Target, nitrogen regulatory protein P-II from Spiroplasma: MEIREKANLLMIYFAKDEEIMTSIQNVIREYMIIDARVFGHGYFKRMEYGILSKSDPIFFSKYLVEKLVTVTNIQGIIENRELSVMINSVDEQKEMHSGKLFTAVAENEMIITLDILKTD

Starting binder: NKEKTKEEYIEELKKLTKSTEEDIKQFLKIREELLEKAKNGDESLEKAIRKFLFIKRNFGYALKRYAKRQAELFEKLAQ

Co-folded model of the target and the binder:
Amino acid sequence: MEIREKANLLMIYFAKDEEIMTSIQNVIREYMIIDARVFGHGYFKRMEYGILSKSDPIFFSKYLVEKLVTVTNIQGIIENRELSVMINSVDEQKEMHSGKLFTAVAENEMIITLDILKTD
Amino acid sequence: NKEKTKEEYIEELKKLTKSTEEDIKQFLKIREELLEKAKNGDESLEKAIRKFLFIKRNFGYALKRYAKRQAELFEKLAQ
Repeated sequence: MEIREKANLLMIYFAKDEEIMTSIQNVIREYMIIDARVFGHGYFKRMEYGILSKSDPIFFSKYLVEKLVTVTNIQGIIENRELSVMINSVDEQKEMHSGKLFTAVAENEMIITLDILKTD
Repeated sequence: NKEKTKEEYIEELKKLTKSTEEDIKQFLKIREELLEKAKNGDESLEKAIRKFLFIKRNFGYALKRYAKRQAELFEKLAQ
């Protein structure tokens, strides 16, 4: 994992086989991030995502994809140090996978940017 | 529009104080770790300083947030 700081942006370049969500959580701790916007693009070789199936209490039905995945949209938020990421993706069989990201293993060209929000 | 009791404000102030202390300890630990990496040649001094200043800015955002809320809580308790 390589990290580049540019103004309020923290750009995370993932190495192949790195776990995305754990890595971002480690960056939040190491860089003392409180609030940020999350965006990026790239590819996963494996992911677990979920769809809200109950709202009281909140429950996600989880799905495991053990295939090459093209991630067409990654958007998320860090709020009070807590990470939440939503994705749109398509797998190698052209099946669409959209929802809340729980785990993911990086493939090539995986870049996630944290846009750190100022507190006044 | 539920109004909190004084006991609820005191409890929030205690939690805020604890969070502030934890952030200070973490910031000092990060500073020590970056200095150690630079001393051991694990990172260049320039890179370590740049990373520290980036983290210090984020720590500053956290401290401003906590200070603002602390002032609000003291005002509530003084009423």

All structures and binding outcomes here are computed predictions, not measurements.

## Step 1

Do K51D and F54W improve binding over the starting design, the initial reference?

Result: No, predicted binding is far worse. Binder Lys51 forms a salt bridge with target Glu30, and binder Phe54 nestles against target Leu10, Tyr31 and Ile116. The variant cannot be placed reliably. Charge repulsion, tryptophan's bulk or both could be responsible.

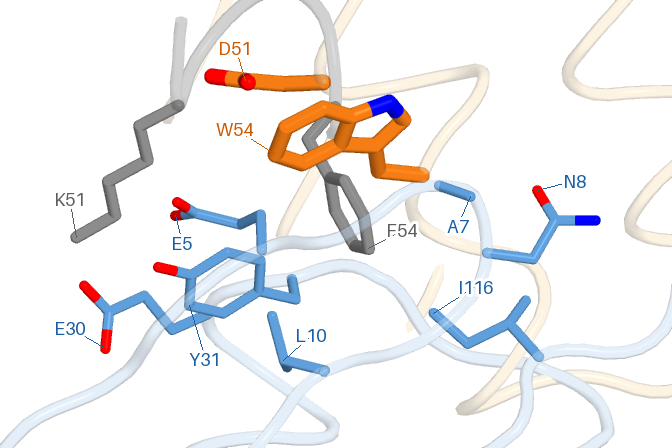
K51D and F54W overlaid on the reference pose near target Glu30 and Tyr31, with old side chains gray, new ones orange and target residues blue. Only one of the repeated predictions is pictured each time, with dashes for its possible hydrogen bonds; the discussion ignores those that don't recur across predictions.

## Step 2

D23W with R50I: gain, loss or wash?

Result: A predicted wash, so the reference stays. On the binder's first helix, Trp23 trades a salt bridge with target Arg81 for packing against Arg81 and Ile34, perhaps an even exchange. Binder position 50 makes no lasting contact either way.

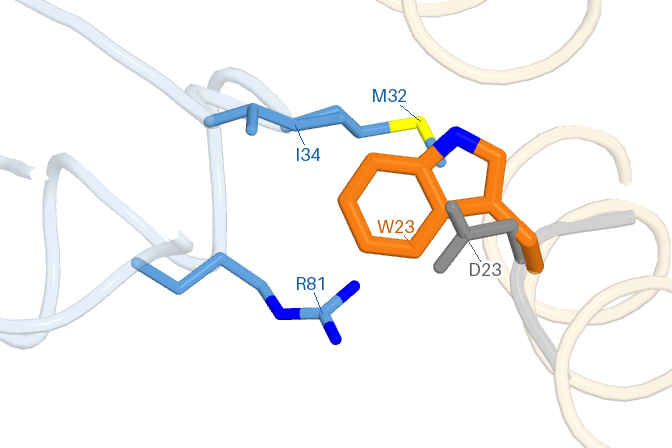
D23W beside target Met32, Ile34 and Arg81.

## Step 3

Would ordering D23N with A62S give a better binder?

Result: No, an equivalent one is expected, and neither change is kept. Binder Asn23 replaces the salt bridge with hydrogen bonds to target Asn80 and Arg81, while binder Ser62 only grazes target Ile34, where alanine packs. Hydrogen bonds form and break elsewhere, possibly balancing out.

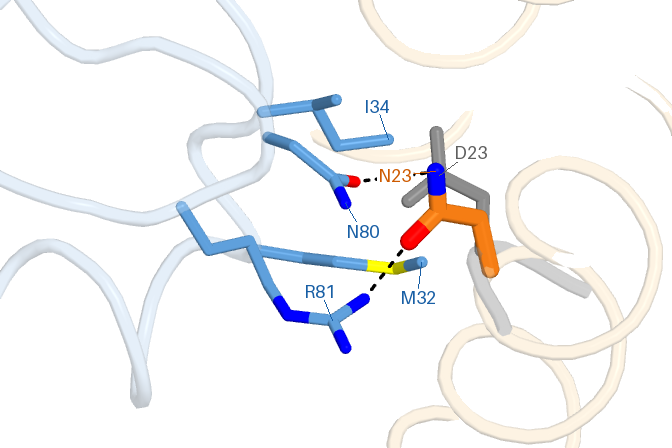
D23N near target Asn80 and Arg81, with the old binder overlaid on the new pose.

## Step 4

How do A48D and N58I affect binding?

Result: Positively, by prediction, and this becomes the reference. On the binder's second helix, Ile58 gives up asparagine's hydrogen bond to the target's Tyr31 backbone and packs against Ile33 as well as Ile116. Binder position 48 has no persistent contact before or after, but neither change can be credited alone.

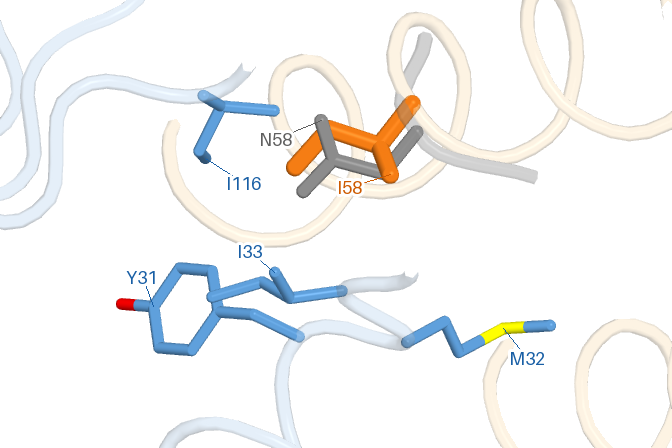
N58I among target Tyr31, Ile33 and Ile116.

## Step 5

Do F54V and R65K improve binding?

Result: Yes, modelled binding improves, and both carry forward. Binder Val54 retains only target Glu5 and Tyr31 from phenylalanine's broad footprint. Binder Lys65 preserves the salt bridge to target Asp35 and adds packing against Ile34. Binder Ile58, Tyr61 and Ala62 also gain contacts, suggesting that the helix settles more snugly.

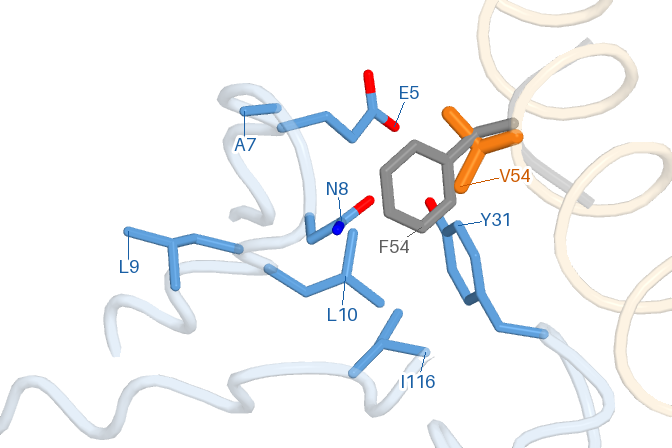
F54V near target Glu5, Leu10, Tyr31 and Ile116.

## Step 6

K25E with A62I: gain, loss or wash?

Result: A predicted gain, and both join the reference. Binder Ile62 reaches target Met32 in addition to Ile34, alanine's partner. Covering more of this hydrophobic patch is the likely explanation, since binder position 25 stays off the interface, though the changes are not tested separately.

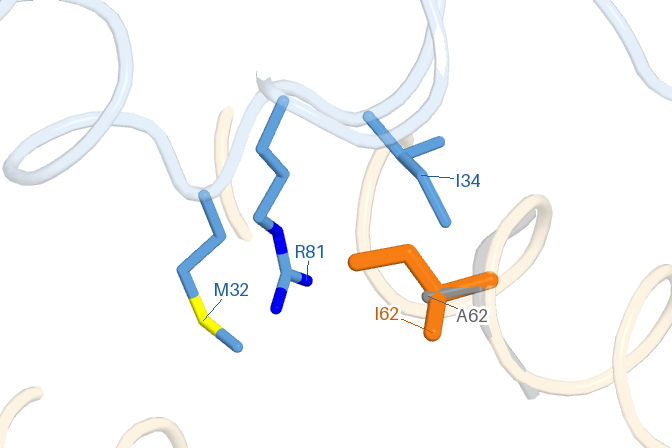
A62I beside target Met32, Ile34 and Arg81.

## Step 7

Would K64N give a better binder?

Result: No, a far worse one is predicted. Binder Lys64 lies against target Thr119, whereas the shorter asparagine only brushes Thr119 and Asp120. Lysine's reach, charge and greater liking for helices may all matter, but the lost contact alone hardly explains so large a drop.

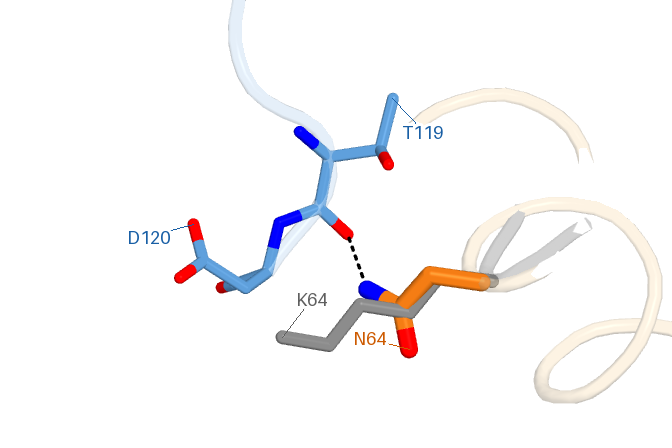
K64N near target Thr119 and Asp120.

## Step 8

What is the impact of K51E on binding?

Result: Strongly negative, as computed. Binder Lys51 pairs with target Glu30 and rests on Tyr31; with glutamate, no dependable bound arrangement emerges. The facing acids probably repel, which could also account for step 1.

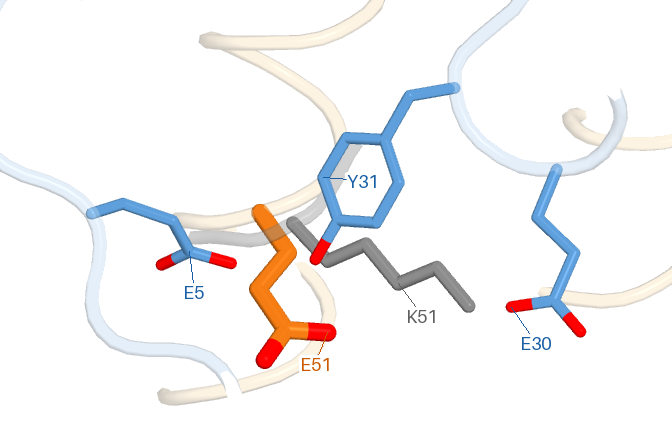
K51E overlaid on the reference pose near target Glu5, Glu30 and Tyr31.

## Step 9

Do I58L and I62V improve binding?

Result: No, predicted binding is much worse. Binder Leu58 loses touch with target Ile33, and the shorter Val62 with target Met32. Binder Ile30 and Ile55 also come away from Met32, so these conservative changes may together loosen the hydrophobic cluster.

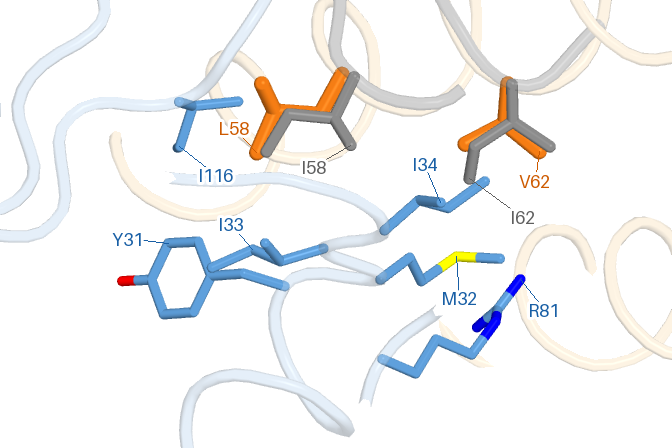
I58L and I62V near target Met32, Ile33, Ile34 and Ile116.

## Step 10

K51R: gain, loss or wash?

Result: A predicted loss. Binder Arg51 still leans on target Tyr31 but lacks lysine's salt bridge to Glu30. Positive charge alone is apparently not enough: the side chain's shape must also suit the pairing.

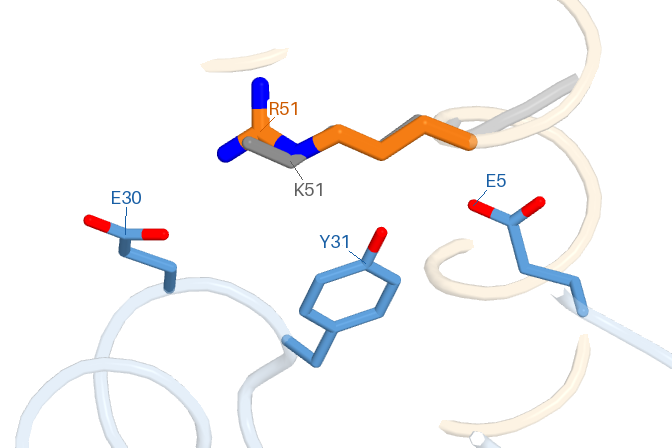
K51R beside target Glu5, Glu30 and Tyr31.

## Step 11

Would R57K with L73A make a better binder?

Result: No, a comparable one is expected, so the reference stands. Binder Lys57 keeps arginine's hydrogen bond to target Asn8 but drops the one to the Ala7 backbone, and binder Tyr61 loses its bond to Asn8. Both lost bonds seem dispensable. Binder position 73 has no regular target partner either way.

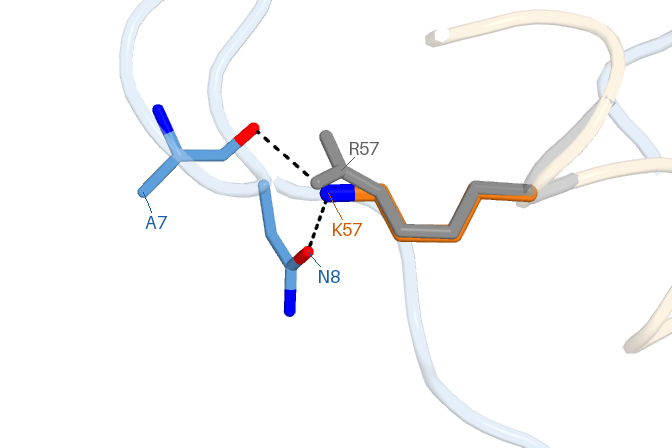
R57K next to target Ala7 and Asn8.

## Step 12

How does I58N affect binding?

Result: Positively, in the model, and it becomes the reference. The restored binder Asn58 gives up packing against target Ile33 and regains its hydrogen bond to the Tyr31 backbone, while binder Tyr61 adds contacts with target Leu117 and Thr119. Satisfying a backbone polar group may outweigh extra packing here. Step 4's gain may therefore come from A48D, or the intervening changes may alter what position 58 prefers.

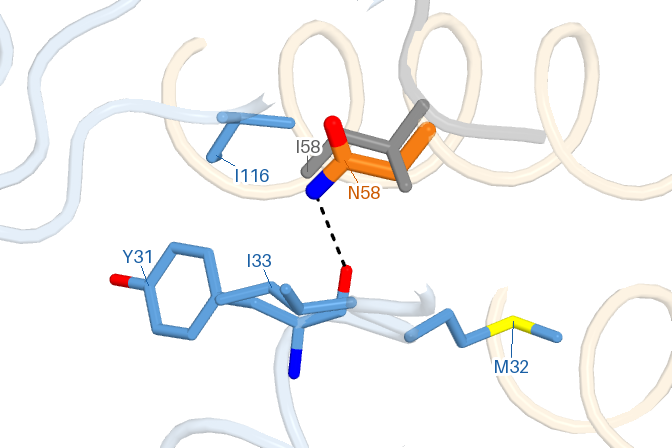
I58N among target Tyr31, Ile33 and Ile116.

## Step 13

Do I62Q and Y66K improve binding?

Result: No, computed binding falls sharply. Binder Gln62 keeps isoleucine's packing partners and adds hydrogen bonds to the target's Met32 backbone and Arg81, but puts a polar group on a greasy patch. Binder Lys66 replaces tyrosine's contact with target Ile34 and hydrogen bond to Arg81 with a positive charge beside that arginine. Either cost could outweigh the new bonds.

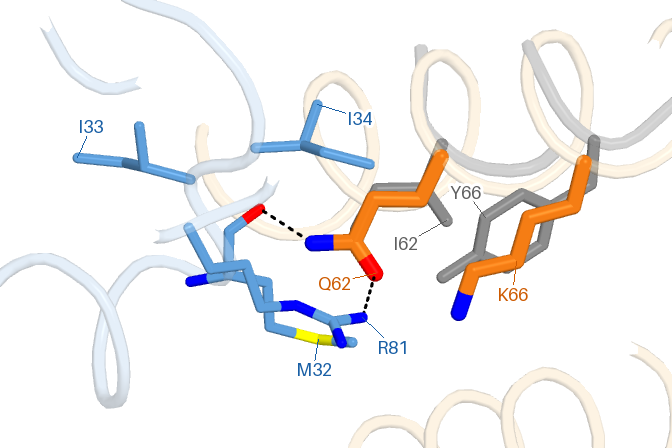
I62Q and Y66K near target Met32, Ile34 and Arg81.

## Step 14

V54A with R57K: gain, loss or wash?

Result: A predicted wash, and neither is kept. Binder Ala54 still touches target Tyr31 but not Glu5, and binder Lys57 again lacks the bond to the target's Ala7 backbone. Position 54 appears to need little bulk.

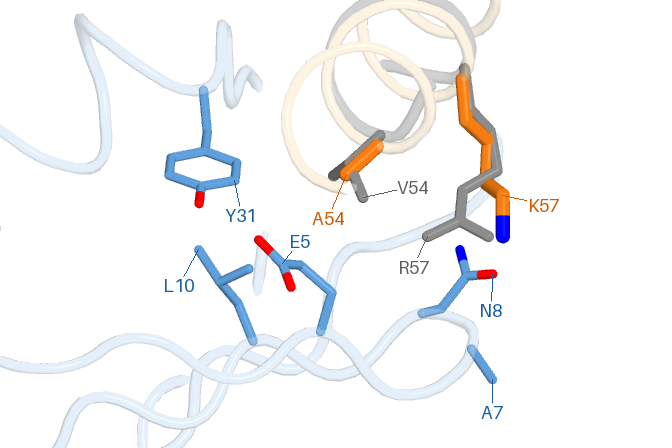
V54A and R57K near target Glu5, Ala7, Asn8 and Tyr31.

## Step 15

Would ordering V54R with I62Y give a better binder?

Result: No, a much worse one is expected. Binder Arg54 adds a salt bridge to target Glu5 and bonds to the Ala7 backbone, which binder Arg57 releases. Binder Tyr62 leaves target Met32 and engages Arg81, while binder Tyr61 and Lys64 lose packing. The larger side chains may push the helix out of position.

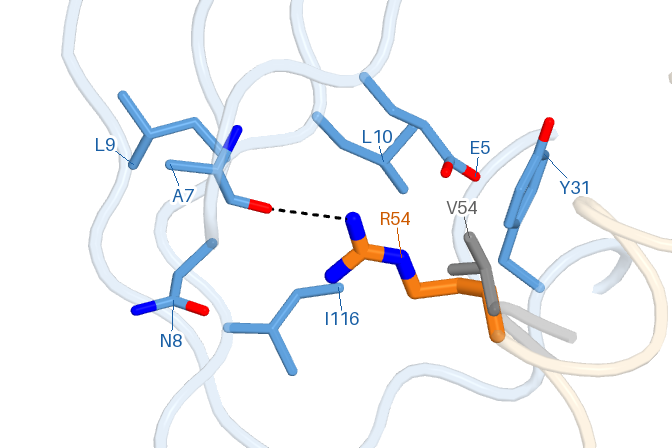
V54R near target Glu5, Ala7 and Tyr31.

## Step 16

What is the impact of K65E?

Result: Negative for predicted binding. Binder Glu65 still rests against target Ile34, but lysine's salt bridge to Asp35 is gone. That acidic partner evidently favors a positive charge, as both arginine and lysine pair with it.

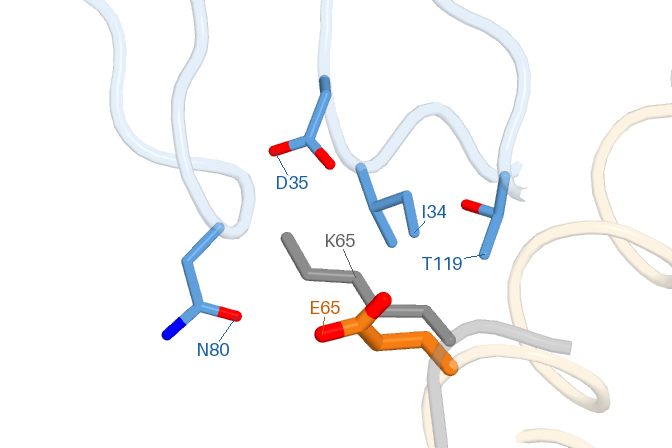
K65E beside target Ile34 and Asp35.

## Step 17

Do F27M and K64Y improve binding?

Result: No, modelled binding is worse. Binder Met27 touches target Met32 as phenylalanine does, although binder Ile30 loses that contact. Binder Tyr64 keeps target Thr119 but not Asp120, and binder Tyr61 shifts from target Ile116 toward Ile34 and Asp35. Either change could be behind the decline.

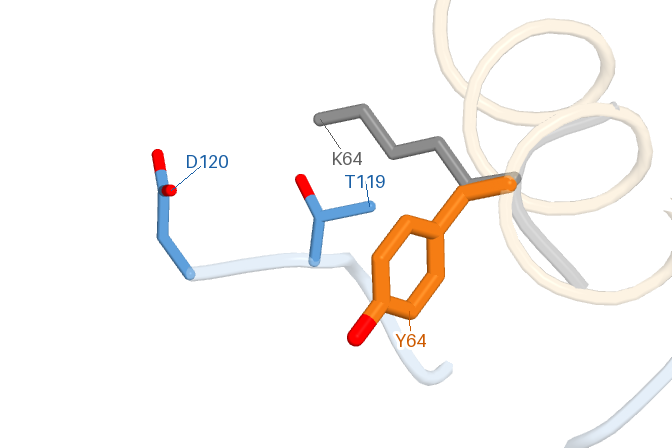
K64Y near target Thr119 and Asp120.

## Step 18

D23Q with K51A: gain, loss or wash?

Result: A predicted loss. Binder Gln23 turns the salt bridge with target Arg81 into a hydrogen bond, and binder Ala51 keeps target Tyr31 but cannot pair with Glu30. Since steps 2 and 3 tolerate changes at position 23, K51A is the likelier cause.

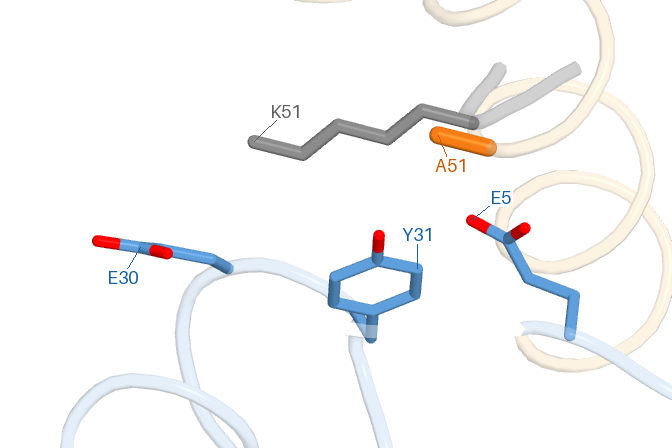
K51A beside target Glu5, Glu30 and Tyr31.

## What the predictions favor

The best design comes from step 12 and is predicted to bind far better than the start. It carries K25E, A48D, F54V, A62I and R65K, with position 58 back to asparagine.

Final binder: NKEKTKEEYIEELKKLTKSTEEDIEQFLKIREELLEKAKNGDESLEKDIRKFLVIKRNFGYILKKYAKRQAELFEKLAQ

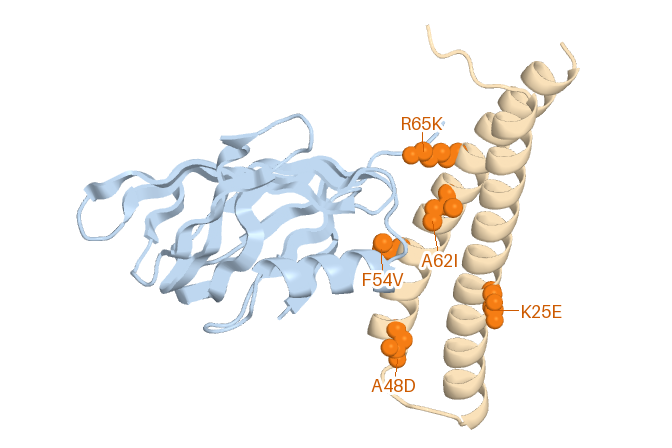
The final complex, with the target pale blue, the binder pale orange and side chains that differ from the start as orange spheres.

The predictions favor hydrophobic cover for target Met32, supplied by binder Phe27, Ile30, Ile55, Phe59 and Ile62, the last also reaching target Ile34. Around this core, they favor binder Lys51 against target Glu30, a positive residue at binder position 65 against target Asp35, and binder Lys64 along target Thr119 and Asp120. Binder Asn58 and Tyr66 provide hydrogen bonds to the target's Tyr31 backbone and Arg81, respectively, while binder Tyr61 lies across target Ile116 to Thr119. A small hydrophobic residue suits binder position 54, and positions 23 and 57 appear more forgiving.

The clearest things to avoid in the binder are acids at 51 or 65, even arginine at 51, and asparagine at 64. Paired changes also argue, less directly, against bulk at 54, valine, glutamine or tyrosine at 62, and a positive charge at 66 beside target Arg81.